# Reading binder edits against a YtkA-like protein

The target is a YtkA-like domain-containing protein from Paraglaciecola.

Target sequence: MMNLAFNSEDSMVIDDYYKEGRAINLKIHKLQQAELLNISTKAQVFADYVEVIFISGAPENGEALTLDFHHSTQEFKDFSVTLLRDASGTYRAPFTEGVSGKWQISLHPFDGNWKIQKVISLPQATPFDLNP

Starting minibinder sequence: SILGLEAALDAGEAAARRYARENGIDPAKVERRLAEIRRIFQERFPPDAYFPQDDMEDFFIRRVNRLQ

The predicted pose of the binder on its target:
Amino acid sequence: MMNLAFNSEDSMVIDDYYKEGRAINLKIHKLQQAELLNISTKAQVFADYVEVIFISGAPENGEALTLDFHHSTQEFKDFSVTLLRDASGTYRAPFTEGVSGKWQISLHPFDGNWKIQKVISLPQATPFDLNP
Amino acid sequence: SILGLEAALDAGEAAARRYARENGIDPAKVERRLAEIRRIFQERFPPDAYFPQDDMEDFFIRRVNRLQ
């Protein structure tokens, strides 16, 4: 038991792995919900802004959405933007971060009821599908 | 794809090992870190838990990258 009293760093490491693993596991329900809601989008990432257009399953009340950019290897590059729907129904947000490289991009509402995601290399010249 | 616990751990470890070889990360440190993660996941999650493959691979890679 004495070593356990001095292993607070080990306990924090264990809690970090579990916390992140739990977040990954809990994501499954959100991905399944996006499929049930028949969500389908196209996204295009420009140098300093991003657009997302719903092909189906658009939010009924036009609530703001979060788009996360998770870098494949360099955690410090991660960022998120808040997309706002314009009069044409297109969701848009500006950003200043660089987006070259391999990313997991995910879209979800604030309440977290659903999520869609895709692994993609950026930049790309044309829109890409972002679906369940 | 969506994987059960053991398959997700296998996929994450494989991705991390490939990354480590490509980046010259000390294999002994890598195996120690992977074993640590596997032990924690096996202790804390039920055997029927599911995980997205891409998320698990990225999780393992990021943890091994910190060994550089």

All structures and binding effects here, however plausible, are computed rather than measured.

## Candidate 1

What does E36D, in the binder's second helix, do?

Prediction: It is expected to enhance affinity, and this candidate becomes the incumbent. Glu36 rests against target Tyr17, while the shorter Asp keeps the charge but only grazes that residue. The contacts do not explain the gain.

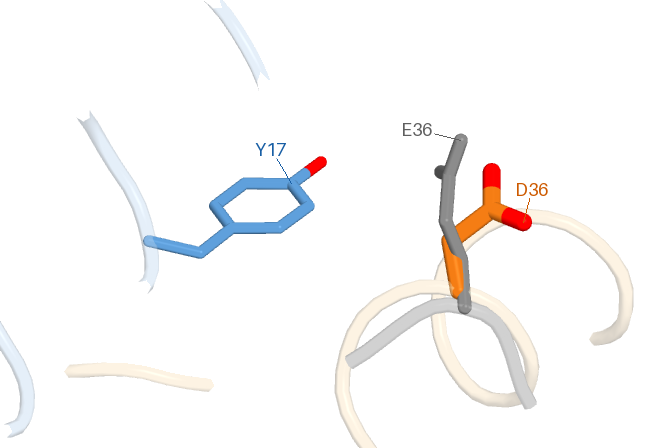
E36D beside target Tyr17, with the old side chain gray, the new one orange and the target's residues blue. Each close-up shows one of several predicted models, with close polar atoms joined by dashes; the text counts only contacts that most of the models share.

## Candidate 2

How do Y50R in the second strand and D55H and I61V in the third helix fare together?

Prediction: They are expected to reduce affinity greatly, so the incumbent stays. Binder Asp55 forms a salt bridge with target Lys27 and hydrogen bonds with target Gln104 and Gln117. Tyr50 has a backbone hydrogen bond to target Asn25, and Ile61 touches target Thr73. The candidate cannot be placed reliably. Losing the acid may matter, but no edit is isolated.

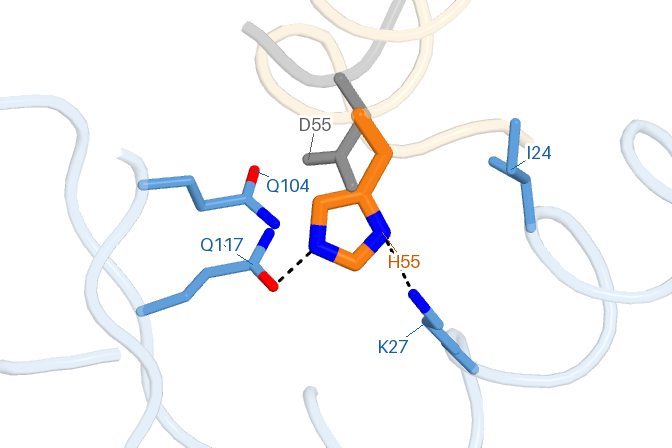
D55H with target Ile24, Lys27, Gln104 and Gln117.

## Candidate 3

What follows from F41E in the second helix?

Prediction: A large reduction in affinity is expected, and the edit is dropped. Binder Phe41 lies over target Gly21, where the absence of a side chain leaves room for a ring. No dependable binding geometry emerges with Glu, whose charge is probably costly to bury there.

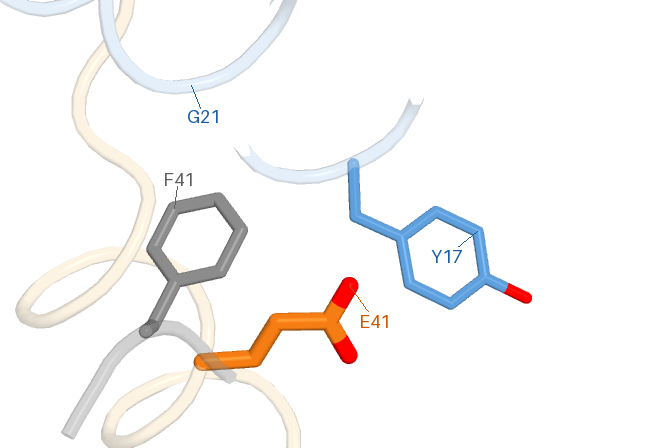
F41E laid onto the incumbent's pose, near target Tyr17 and Gly21.

## Candidate 4

What happens with I2T and F51V, one in each binder strand?

Prediction: The pair is expected to reduce affinity sharply and is not kept. Binder Ile2 meets target Ile28, and Phe51 covers target Ile24 and Asn25. The new contacts are uncertain, but both replacements are smaller and plausibly offer this target helix too little nonpolar surface.

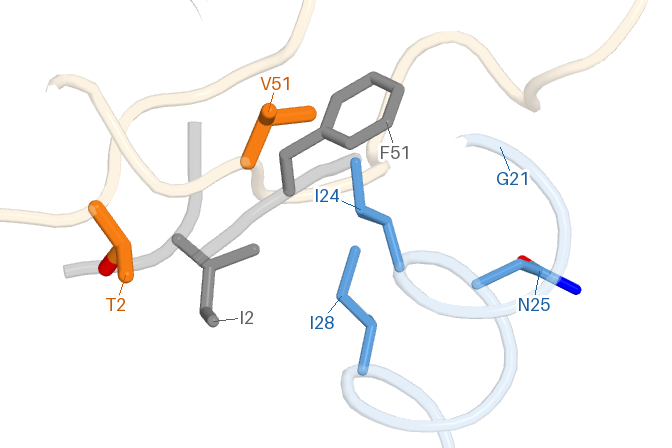
F51V and I2T with target Gly21, Ile24, Asn25 and Ile28.

## Candidate 5

How does the second helix take R33K with I37L?

Prediction: These edits are expected to reduce affinity substantially, and the incumbent holds. Binder Arg33 hydrogen-bonds to target Tyr17, and Ile37 sits against the same residue. The candidate has no trustworthy placement. Since charge and hydrophobicity are preserved, reach or branching may matter at one or both positions.

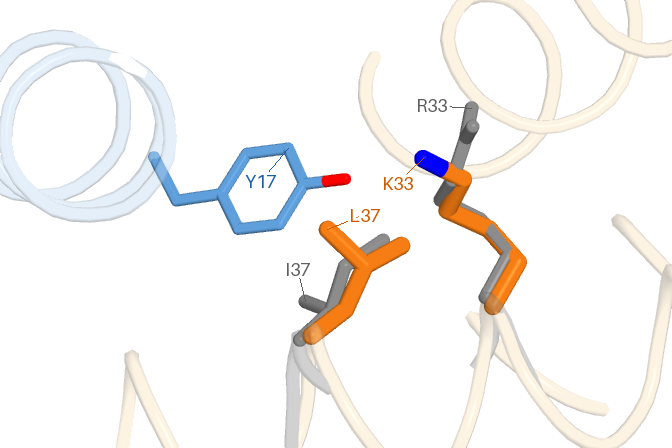
R33K and I37L laid onto the incumbent's pose around target Tyr17.

## Candidate 6

What is the effect of R63Y in the third helix?

Prediction: Affinity is expected to be much reduced, so Arg63 stays. This binder arginine forms salt bridges with target Asp16 and Glu20 and leans on target Tyr17. Tyrosine removes the charge and adds a rigid ring. Without a reliable model of the complex, the two effects cannot be separated.

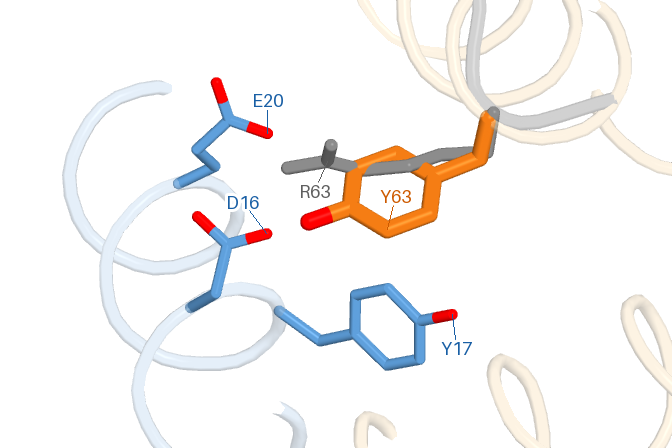
R63Y laid onto the incumbent's pose, with target Asp16, Tyr17 and Glu20.

## Candidate 7

Where do Y19Q in the first helix, R44A in the second and F51Y in the second strand lead?

Prediction: The set is expected to reduce affinity severely and is discarded. Binder Tyr19 contacts target Thr73, Arg44 contacts target Tyr18, and Phe51 contacts target Ile24 and Asn25. The new arrangement is unresolved. Lost packing at 19 or 44, or the added hydroxyl at 51, could be responsible.

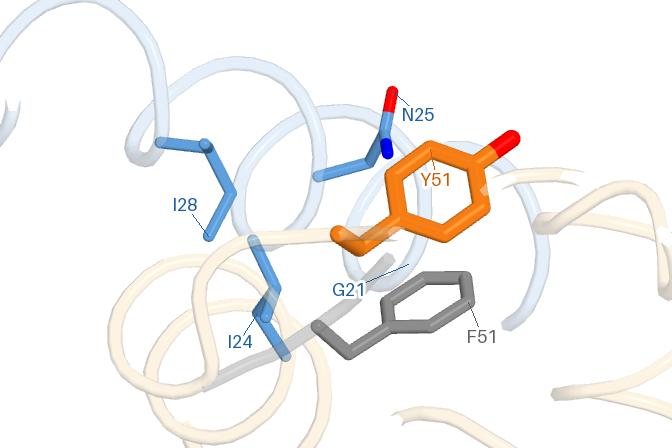
F51Y laid onto the incumbent's pose, with target Gly21, Ile24, Asn25 and Ile28.

## Candidate 8

What comes of pairing I40V in the second helix with I61T in the third?

Prediction: Enhanced affinity is expected, and both edits join the incumbent. Like the isoleucines they replace, binder Val40 nestles against target Ile14, Tyr17 and Tyr18, and Thr61 against target Thr73. Smaller side chains seem sufficient here, but the unchanged partners reveal neither why the pair helps nor which edit matters.

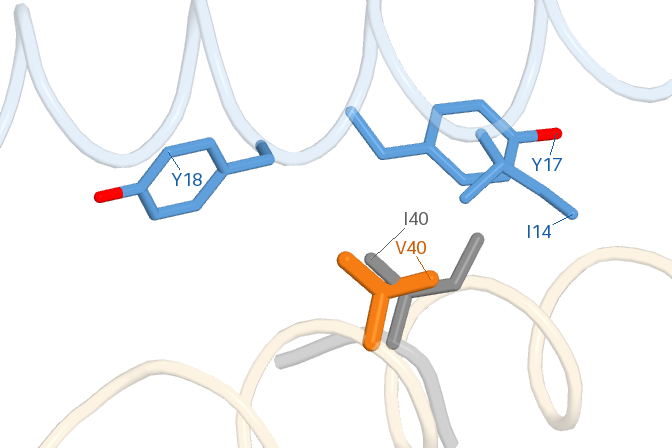
I40V among target Ile14, Tyr17 and Tyr18.

## Candidate 9

How do D36E in the second helix and P52D in the second strand compare with the incumbent?

Prediction: They are expected to reduce affinity greatly, and neither is kept. Binder Glu36 hydrogen-bonds to target Tyr17, which Asp36 only brushes. Pro52 fits against target Ile24 and Ile28, whereas Asp52 bonds to target Gln117, and binder Asp55 loses its own bond to that residue. Giving up nonpolar contact to compete with a neighbor is a plausible cost.

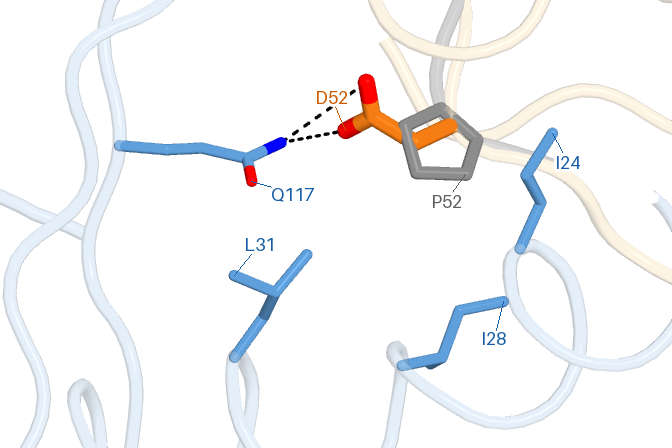
P52D with target Ile24, Ile28, Leu31 and Gln117.

## Candidate 10

What does R62V do in the third helix?

Prediction: This edit is expected to reduce affinity steeply, leaving the incumbent in place. Binder Arg62 hydrogen-bonds to target His70 and the His71 backbone, lies along target Thr73, and forms salt bridges with target Glu75 and Asp78. Valine makes no lasting contact, presumably lacking both reach and charge. Binder Asp58 also loses target Ser72, and binder Arg63 its bridge to target Glu20.

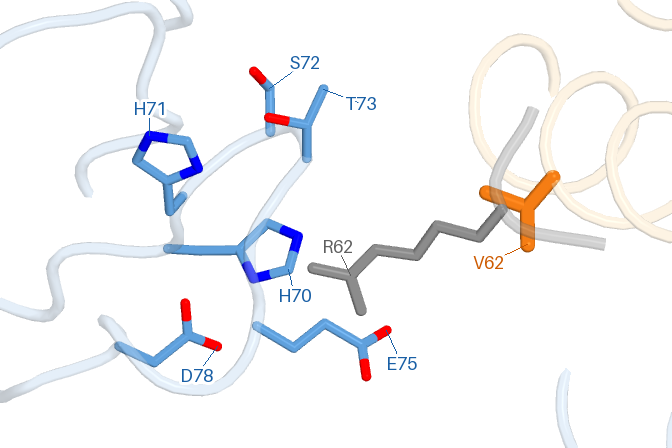
R62V with target His70, His71, Ser72, Thr73, Glu75 and Asp78.

## Candidate 11

What if the third helix carries D55Q alone?

Prediction: Strongly reduced affinity is expected, and Asp55 is retained. Glutamine can form hydrogen bonds, but it is longer and cannot replace the salt bridge to target Lys27. Its own contacts are uncertain. The site beside target Gln104 and Gln117 appears to prefer a short acid.

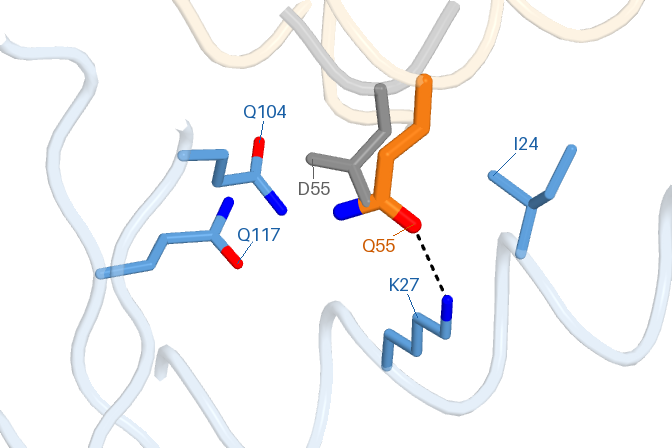
D55Q with target Ile24, Lys27, Gln104 and Gln117.

## Candidate 12

How do R33F and D36L in the second helix combine with R62E in the third?

Prediction: Together they are expected to reduce affinity greatly, and all are dropped. Binder Phe33 and Leu36 both press against target Tyr17, but Arg33's hydrogen bond is gone. Glu62 puts a negative charge near target Glu75, where arginine offers attraction. Binder Asn65 and Arg66 lose their links to target Thr73 and Glu75, although binder Asp58 gains a hydrogen bond to target His70. Repulsion probably contributes.

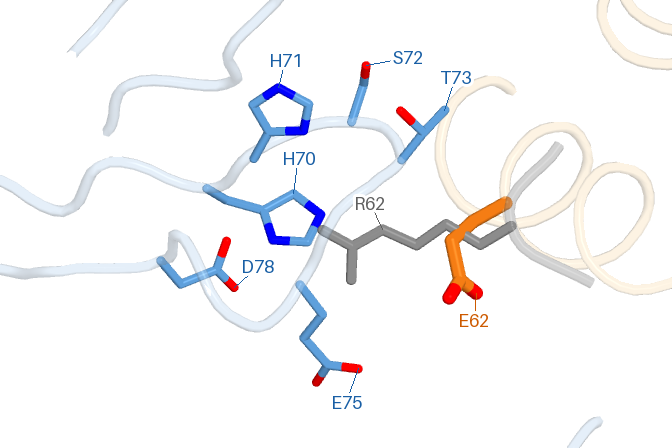
R62E with target His70, His71, Thr73, Glu75 and Asp78.

## Candidate 13

What results from V40L, F51K and R63V, spread across the binder's interface?

Prediction: The expected result is a major reduction in affinity, so nothing carries forward. The edits enlarge a residue facing target Ile14, Tyr17 and Tyr18, replace the ring over target Ile24 with a charge, and remove the partner of target Asp16 and Glu20. No convincing complex emerges, and blame cannot be assigned.

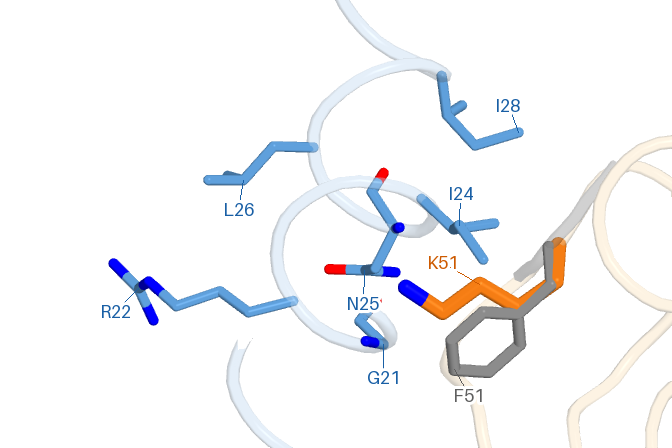
F51K laid onto the incumbent's pose, near target Gly21, Ile24, Asn25 and Ile28.

## Candidate 14

How does D58M in the third helix fare?

Prediction: Affinity is expected to stay about the same, and the incumbent remains. Binder Asp58 touches target His70 and Ser72. The longer, flexible Met keeps both and reaches target Gln104, but the extra contact brings no evident advantage.

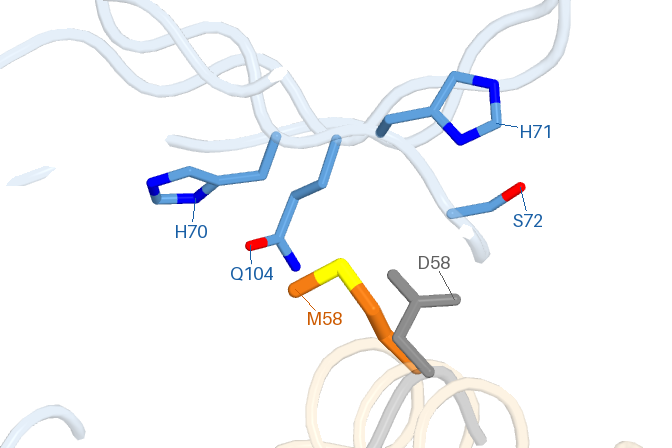
D58M with target His70, His71, Ser72 and Gln104.

## Candidate 15

What about N65Y, farther along that helix?

Prediction: Little change in affinity is expected, and the edit is not adopted. Binder Asn65 hydrogen-bonds to the backbone of target Thr73. Tyrosine instead lies against target Thr73 and Gln74 and hydrogen-bonds to the latter, apparently an even trade.

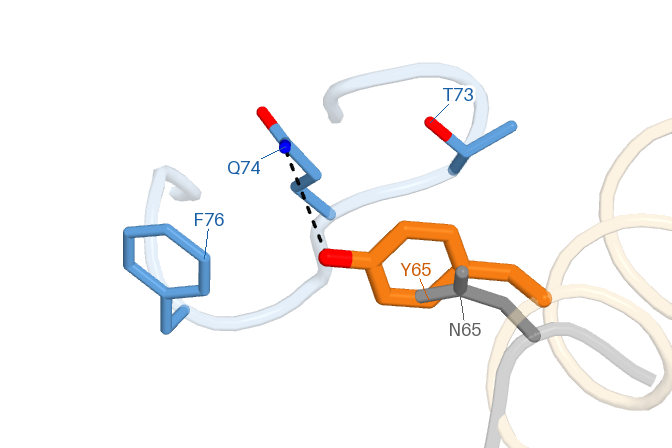
N65Y with target Thr73, Gln74 and Phe76.

## Candidate 16

What do I37V in the second helix and T61H and R62V in the third produce?

Prediction: They are expected to reduce affinity heavily, and the incumbent stands. Binder Val37 preserves contact with target Tyr17, but His61 and Val62 merely skim the target loop around Ser72. Binder Tyr19, Asp58 and Asn65 also lose contacts with that loop. R62V is damaging alone, so the loss of arginine's network is the likeliest cause.

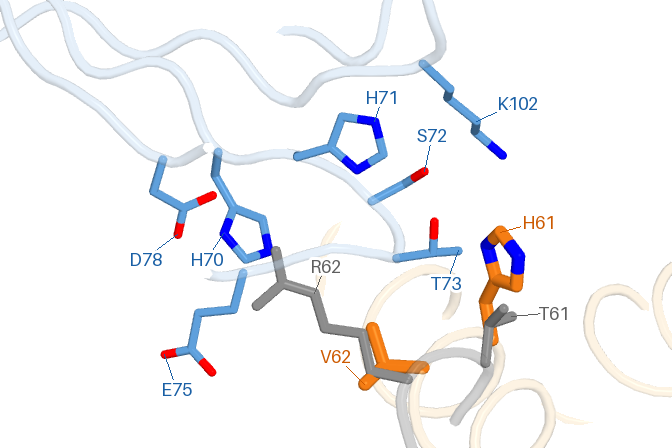
R62V and T61H with target His70, Ser72, Thr73, Glu75, Asp78 and Lys102.

## Candidate 17

How does the third helix respond to M56R with R62N?

Prediction: Affinity is expected to be reduced by a wide margin, and both edits are rejected. Binder Met56 supplies nonpolar contact to target Ile24, which a charged arginine may suit poorly. Asn62 is short and neutral, so it cannot form salt bridges with target Glu75 and Asp78. The candidate's own placement is uncertain.

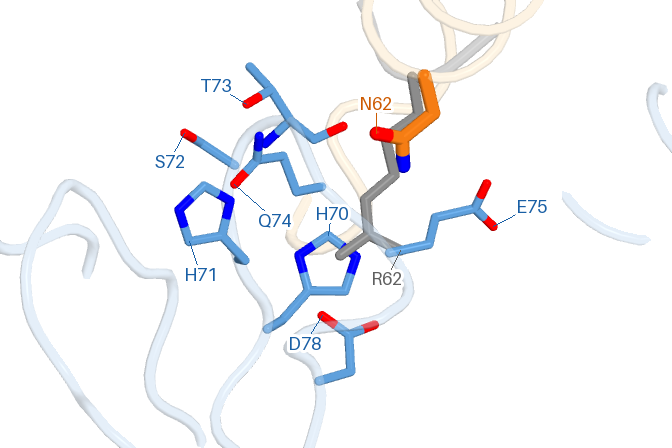
R62N laid onto the incumbent's pose, near target His70, His71, Thr73, Glu75 and Asp78.

## Candidate 18

What happens when Y50R in the second strand accompanies D58M and R63A in the third helix?

Prediction: The combination is expected to enhance affinity and becomes the incumbent. Binder Arg50 keeps the backbone hydrogen bond to target Asn25 and adds contact with target Ile28, while Met58 again reaches target Gln104. Ala63 gives up the salt bridges to target Asp16 and Glu20 and has no stable partner.

Those bridges seem dispensable here, which suggests that R63Y suffers from its bulk or that the other edits compensate. D58M is neutral alone, and no single edit can take the credit.

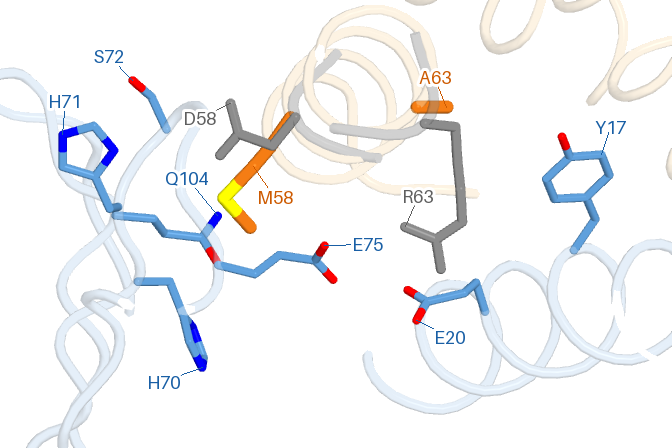
D58M and R63A with target Tyr17, Glu20, His70, Ser72 and Gln104.

## Candidate 19

What follows from F41E in the second helix with A49R in the next loop?

Prediction: The pair is expected to reduce affinity greatly and is not kept. The binder shifts on the target. Glu41 only grazes target Ser11 and Met12, whereas Phe41 covers target Gly21. Position 49 trades a faint contact with target Asn25 for faint ones with target Gly21 and Ile24. Given Candidate 3, F41E is the probable cause.

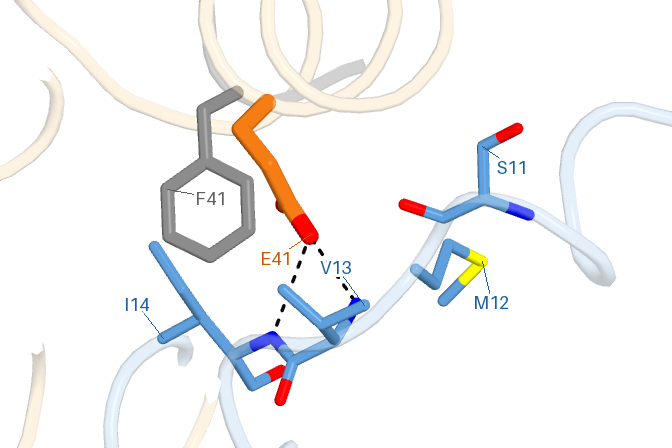
F41E with the old binder laid onto the new pose, near target Ser11, Met12, Val13 and Ile14.

## What the target wants

Candidate 18 is the best design overall, carrying E36D, I40V, Y50R, D58M, I61T and R63A. Its interface is modelled with confidence, and its predicted affinity is far better than the starting design's.

Final sequence: SILGLEAALDAGEAAARRYARENGIDPAKVERRLADIRRVFQERFPPDARFPQDDMEMFFTRAVNRLQ

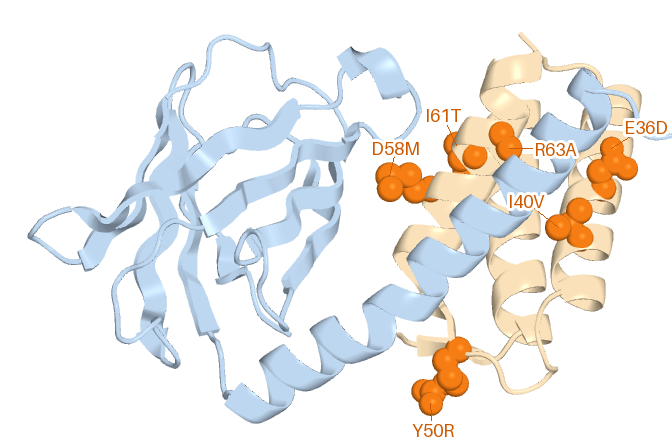
The final complex, with the target pale blue, the binder pale orange and side chains that differ from the start as orange spheres.

The predictions favor two charged anchors on the binder. Asp55 provides a short acid for target Lys27, Gln104 and Gln117, and Arg62 provides a long, positive side chain for the target's His71 backbone, Glu75 and Asp78.

They also favor nonpolar cover along the target's helical face from Ile14 to Leu31. Binder Phe41 over target Gly21 has the most direct support. Binder Ile2, Ile37, Val40, Phe51, Pro52 and Met56 are supported only by combined edits, as is Arg33's hydrogen bond to target Tyr17. Binder Phe59 also covers this face but is untested.

There is more freedom elsewhere on the binder: Asp or Met at 58, Asn or Tyr at 65, a preference for Asp at 36, and, in the combinations tried, Arg50, Thr61 and Ala63. The predictions argue against removing either anchor, putting charge into the nonpolar face, placing tyrosine at 63, or assuming that conservative swaps around target Tyr17 are harmless.